Engineer: What surface does this nanobody cover on its target, a C-type lysozyme inhibitor domain-containing protein from unclassified Alphaproteobacteria?

The target sequence: MIEKFVFKFFVVLTTTFFLSSCEKFKRFGQEKYLCSENKLSINQIDIIKTNSIKKAYMVIEGQEVPIQIESIDKNEILLFSNNFKIKINKNNNEVSISDENKIHFLKCESETFNM

The starting nanobody: QVQLVESGGGLVQAGDSLRLSCAASGRTSSIFIVAWFRQAPGKEREFVAAILWRNGSTYYADSVRGRFTISKDNAKNTVNLRMNSLKSEDTAIYYCAATTRAGEEIDLTEEYFDYWGQGTQVTVSS

Analyst: It covers several strands and their adjoining loops. Numbering sequentially along each chain, binder CDR2 meets target K87, E94 and S96, while CDR3 pairs backbone to backbone with target N101, I103 and F105. The structures and binding effects, however plausible, are computed rather than measured.

Engineer: With the start as the reference, evaluate the binder substitutions T to I at position 58 and Y to R at 59.

Analyst: The design probably underperforms the reference by far. Binder T58 hydrogen-bonds to target K87, and Y59 to target S96 while resting against S98 and I103. Both hydroxyls and the ring go, and no reliable pose emerges.

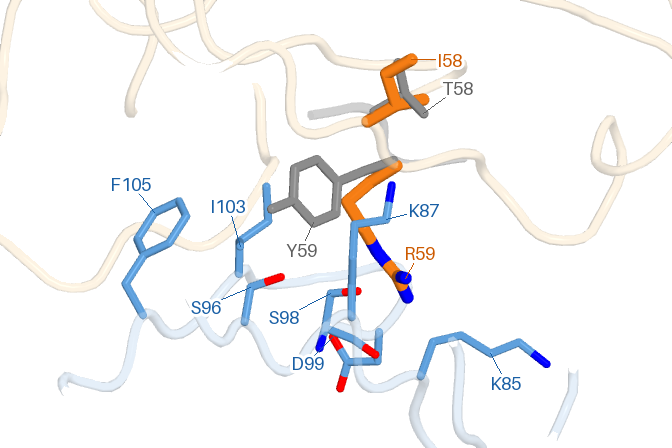
Substitutions T58I and Y59R overlaid on the reference pose near target K87, S96 and I103, with old side chains gray, new ones orange and target residues blue. In every panel, a dashed line is a polar contact in that particular model; the description keeps to bonds found in a majority of the models.

Engineer: True or false: L to F at 52 with Y to F at 59 boosts affinity.

Analyst: False; predicted affinity drops sharply. Binder L52 lies against target F105, where a ring might crowd it, and F59 cannot hydrogen-bond to target S96. The binding pose becomes uncertain.

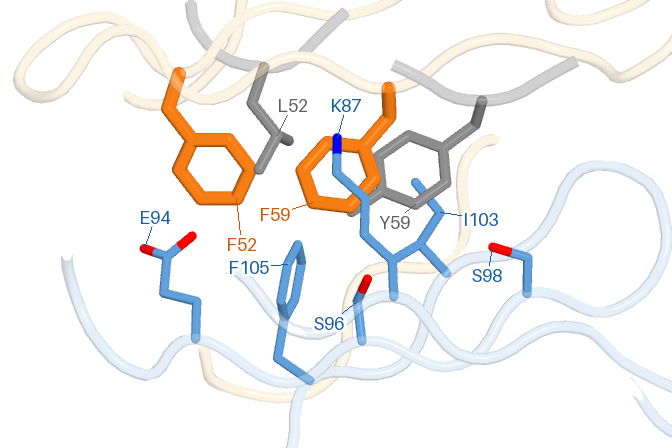
L52F and Y59F near target S96, I103 and F105.

Engineer: Do F to S at 32, S to G at 57 and Y to F at 59 disrupt association?

Analyst: Yes, modelled association weakens. Binder position 32 loses target F105, and 57 its hydrogen bond to target E94. F59 still fits against target S96, I103 and F105, which suggests F52 is the bigger problem in the previous design.

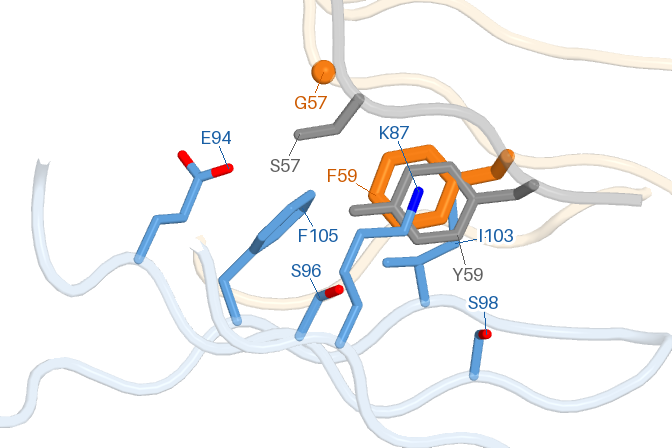
S57G and Y59F near target E94, S96 and I103.

Engineer: Evaluate L to R at 52, G to L at 103 and E to V at 104.

Analyst: It likely falls far short of the reference. Binder L52 contacts target F105, G103 grazes it, and E104 pairs with its backbone. No dependable pose remains, perhaps because arginine brings charge into a hydrophobic contact.

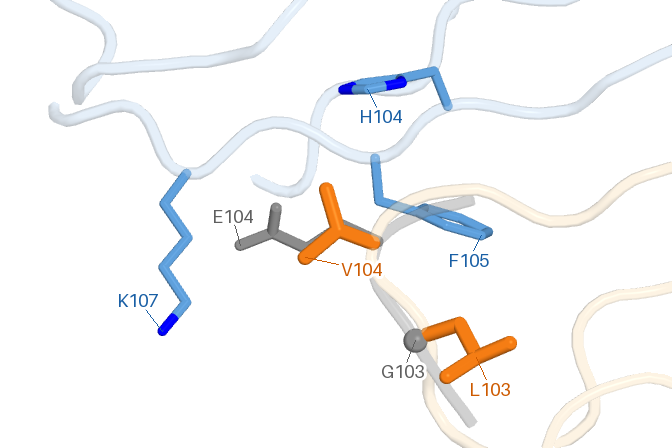
G103L and E104V near target H104 and F105.

Engineer: True or false: L to V at 52, I to V at 106 and D to K at 107 raise affinity.

Analyst: True, predicted affinity goes up, and this becomes the reference. Binder V52 keeps target F105, and V106 and I33 now touch it too, while V106 retains its backbone pairing with target I103. Binder E105 gains a hydrogen bond to target H104. Snugger packing may outweigh two lost salt bridges, from binder 107 to target K102 and binder E105 to target K39.

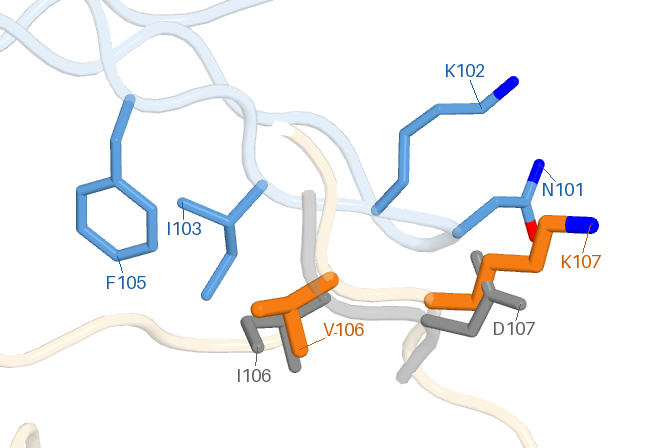
I106V and D107K near target K102, I103 and F105.

Engineer: Do F to M at 32, S to N at 57 and E to D at 104 disrupt association?

Analyst: Yes, severely, in the prediction. Binder N57 adds a hydrogen bond to target N89, but M32 leaves target F105. D104 keeps its backbone pairing yet loses E104's contacts with target N38 and K39, plausibly because aspartate is too short.

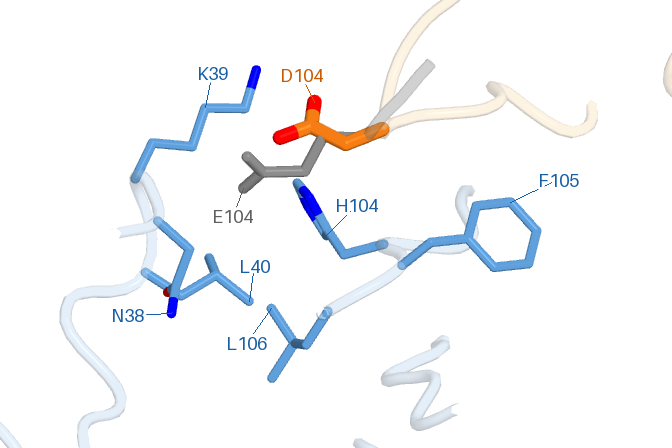
E104D near target N38, K39 and F105.

Engineer: Evaluate V to S at 106 and L to E at 108.

Analyst: It probably does far worse than the reference. Binder V106 sits against target F105, and L108 against target N101, K102 and I103. Polar replacements may deprive the paired backbones of hydrophobic support, and no convincing pose is found.

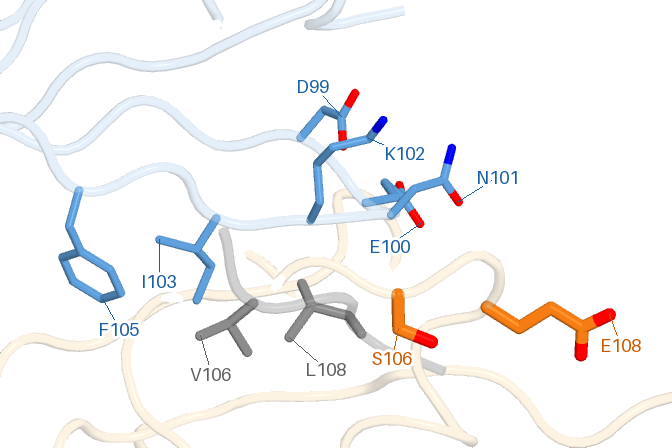
V106S and L108E overlaid on the reference pose near target N101, I103 and F105.

Engineer: True or false: F to Y at 32, G to D at 103 and E to D at 105 boost affinity.

Analyst: False; computed affinity goes down. Binder Y32 keeps target F105, and D103 only grazes it. D105 still bonds to target H104 but trades target K102 for a salt bridge with K39, possibly a poorer exchange.

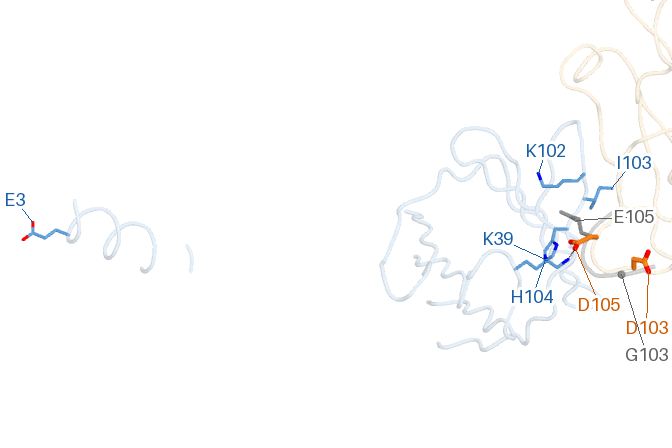
G103D and E105D near target K39, K102 and H104.

Engineer: Do Y to N at 59, G to R at 103 and E to T at 104 disrupt association?

Analyst: Yes, predicted association suffers greatly, with no trustworthy pose. The binder gives up the ring covering target S96 and I103, and the glutamate reaching target N38 and K39. Position 103 has little contact to lose.

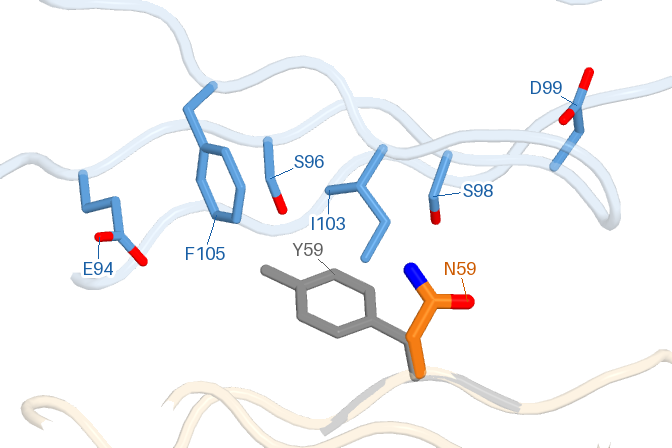
Y59N overlaid on the reference pose near target S96, S98 and I103.

Engineer: Evaluate F to R at 32, T to I at 58 and L to I at 108.

Analyst: It likely trails the reference by a wide margin, and its placement is unresolved. Binder R32 brings charge where a ring meets target F105, while isoleucine's early branching might distort the backbone bonds to target K87 and N101.

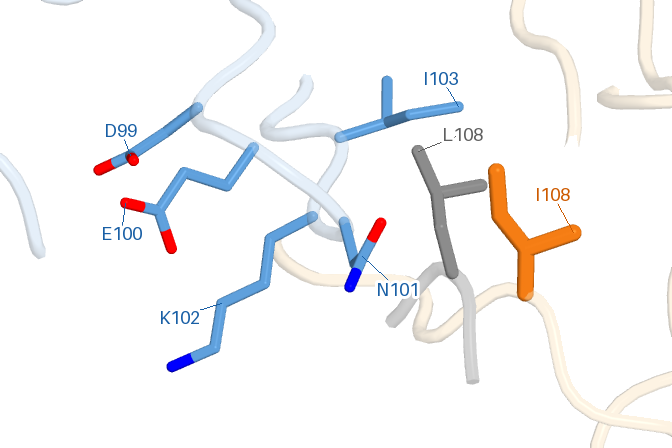
L108I near target N101, K102 and I103.

Engineer: True or false: F to L at 32, I to M at 33 and V to W at 52 increase affinity.

Analyst: False; expected affinity falls steeply. All three binder residues surround target F105, and their replacements yield no reliable pose. Hydrophobicity alone seems insufficient, and tryptophan may be too bulky.

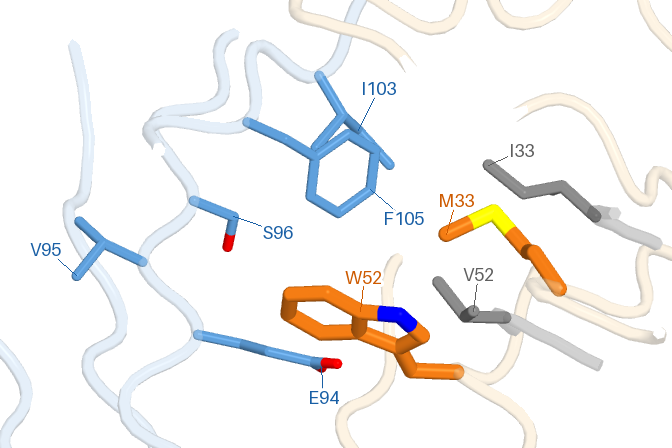
I33M and V52W near target E94, I103 and F105.

Engineer: Do R to K at 54, G to R at 103 and F to W at 113 disrupt association?

Analyst: No, modelled association is promoted, making this the reference. Direct contacts don't explain it: before and after, binder 54 and 113 make no lasting contact and 103 only brushes target F105. Elsewhere, binder Y59 shifts from target S98 to F105, D62 gains a salt bridge with target K85, and E104 bonds to target H104.

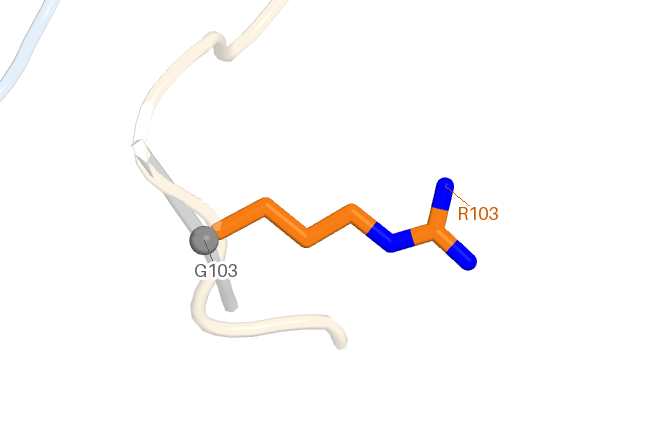
G103R, with no target residue near enough to draw.

Engineer: Evaluate N to Y at 55 and L to N at 108.

Analyst: It probably underperforms the reference badly, without a settled pose. Tyrosine may be too large for binder N55's hydrogen bond to target E94, and asparagine lacks leucine's hydrophobic surface for target I103.

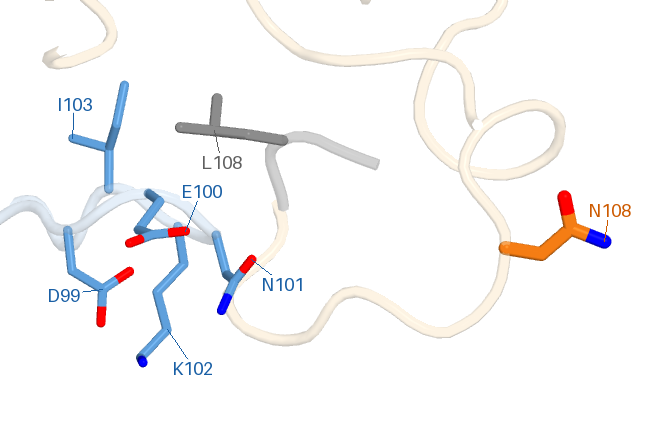
L108N overlaid on the reference pose near target N101, K102 and I103.

Engineer: True or false: V to L at 52 with R to Y at 103 boosts affinity.

Analyst: False; predicted affinity declines. Binder L52 still contacts target F105 and Y103 still only skims it, but I33 loses it, and E104 loses its packing against target N38 and K39. Valine may leave I33 more room, though neither substitution is isolated.

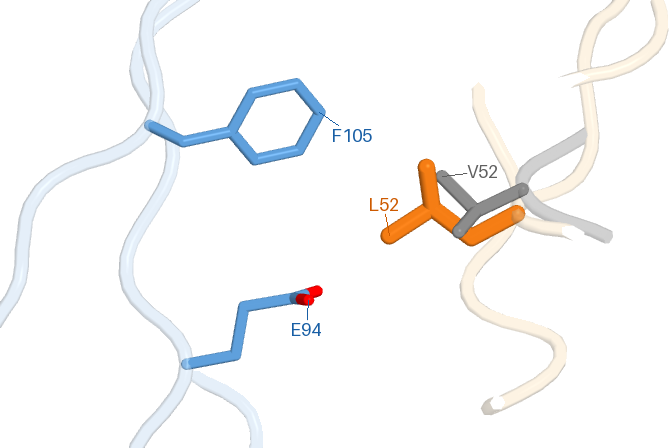
V52L near target E94 and F105.

Engineer: Do Y to S at 59 and L to I at 108 disrupt association?

Analyst: Yes, heavily, as computed, and the pose is uncertain. Binder S59 keeps a hydroxyl but lacks the ring that reaches target I103 and F105. I108 also reshapes the contact with target N101 through I103, so either could be responsible.

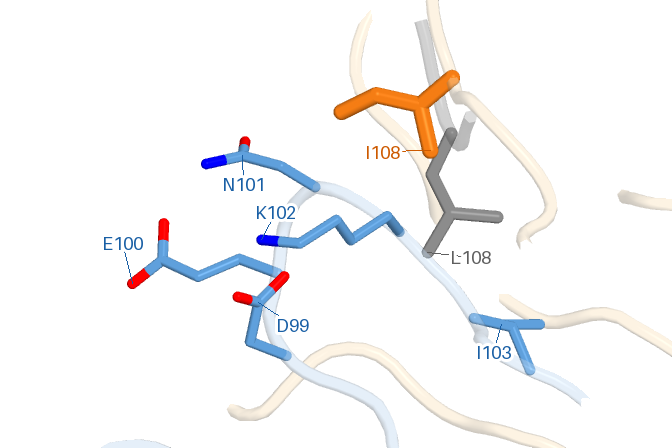
L108I overlaid on the reference pose near target N101, K102 and I103.

Engineer: Evaluate I to L at 33 and N to S at 55.

Analyst: It probably outperforms the reference, and so replaces it. Binder L33 keeps target F105, S55 keeps the hydrogen bond to target E94, and E104 now also lies against target H104. These conservative substitutions may refine the fit.

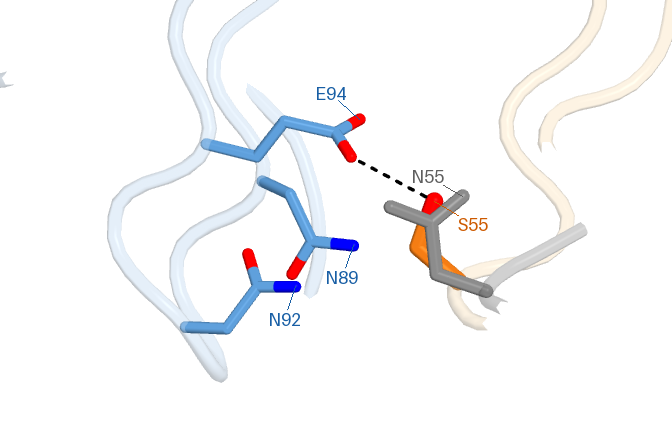
N55S near target N89, N92 and E94.

Engineer: True or false: L to Y at 33, T to Q at 58 and L to S at 108 raise affinity.

Analyst: False; predicted affinity drops sharply, and the binder docks differently. Binder Y33 meets target F113 instead of F105, Q58's backbone bonds to target K32 instead of K87, and S108 loses leucine's hold on target N101 through I103.

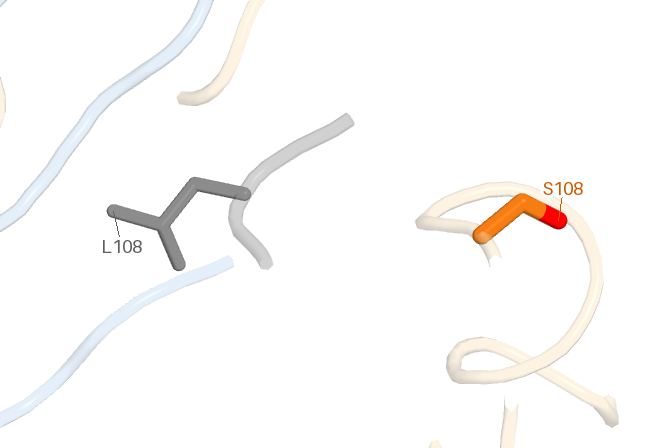
L108S with the old binder laid onto this design's pose and no target residue near enough to draw.

Engineer: Which design is best overall?

Analyst: The one carrying L33, V52, K54, S55, R103, V106, K107 and W113. It is predicted to bind far better than the start, with a confidently modelled interface.

Its sequence: QVQLVESGGGLVQAGDSLRLSCAASGRTSSIFLVAWFRQAPGKEREFVAAIVWKSGSTYYADSVRGRFTISKDNAKNTVNLRMNSLKSEDTAIYYCAATTRAREEVKLTEEYWDYWGQGTQVTVSS

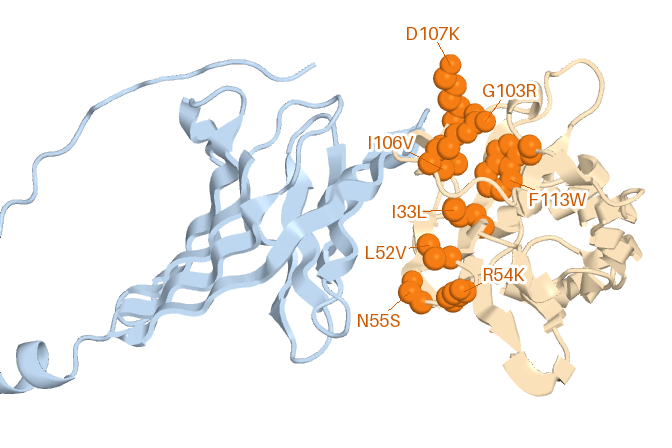
The final complex, with the target pale blue, the binder pale orange and the substituted side chains as orange spheres.

Engineer: What does this target want from a binder?

Analyst: The predictions favor a close hydrophobic fit around target F105, from binder F32, L33, V52, Y59 and V106. They favor CDR3 backbone pairing through E104, V106 and L108, with glutamate's reach at 104 and 105 toward target K39, K102 and H104, and leucine at 108 against target I103. Small polar residues at binder 55 and 57 suit target E94, Y59's hydroxyl suits target S96, T58's backbone holds target K87, and D62 complements target K85.

Because the substitutions come in groups, the cautions are inferences: avoid bulky or charged residues at binder 52, losing the ring at 32 or 59, shortening the glutamates, and polar residues at 106 or 108.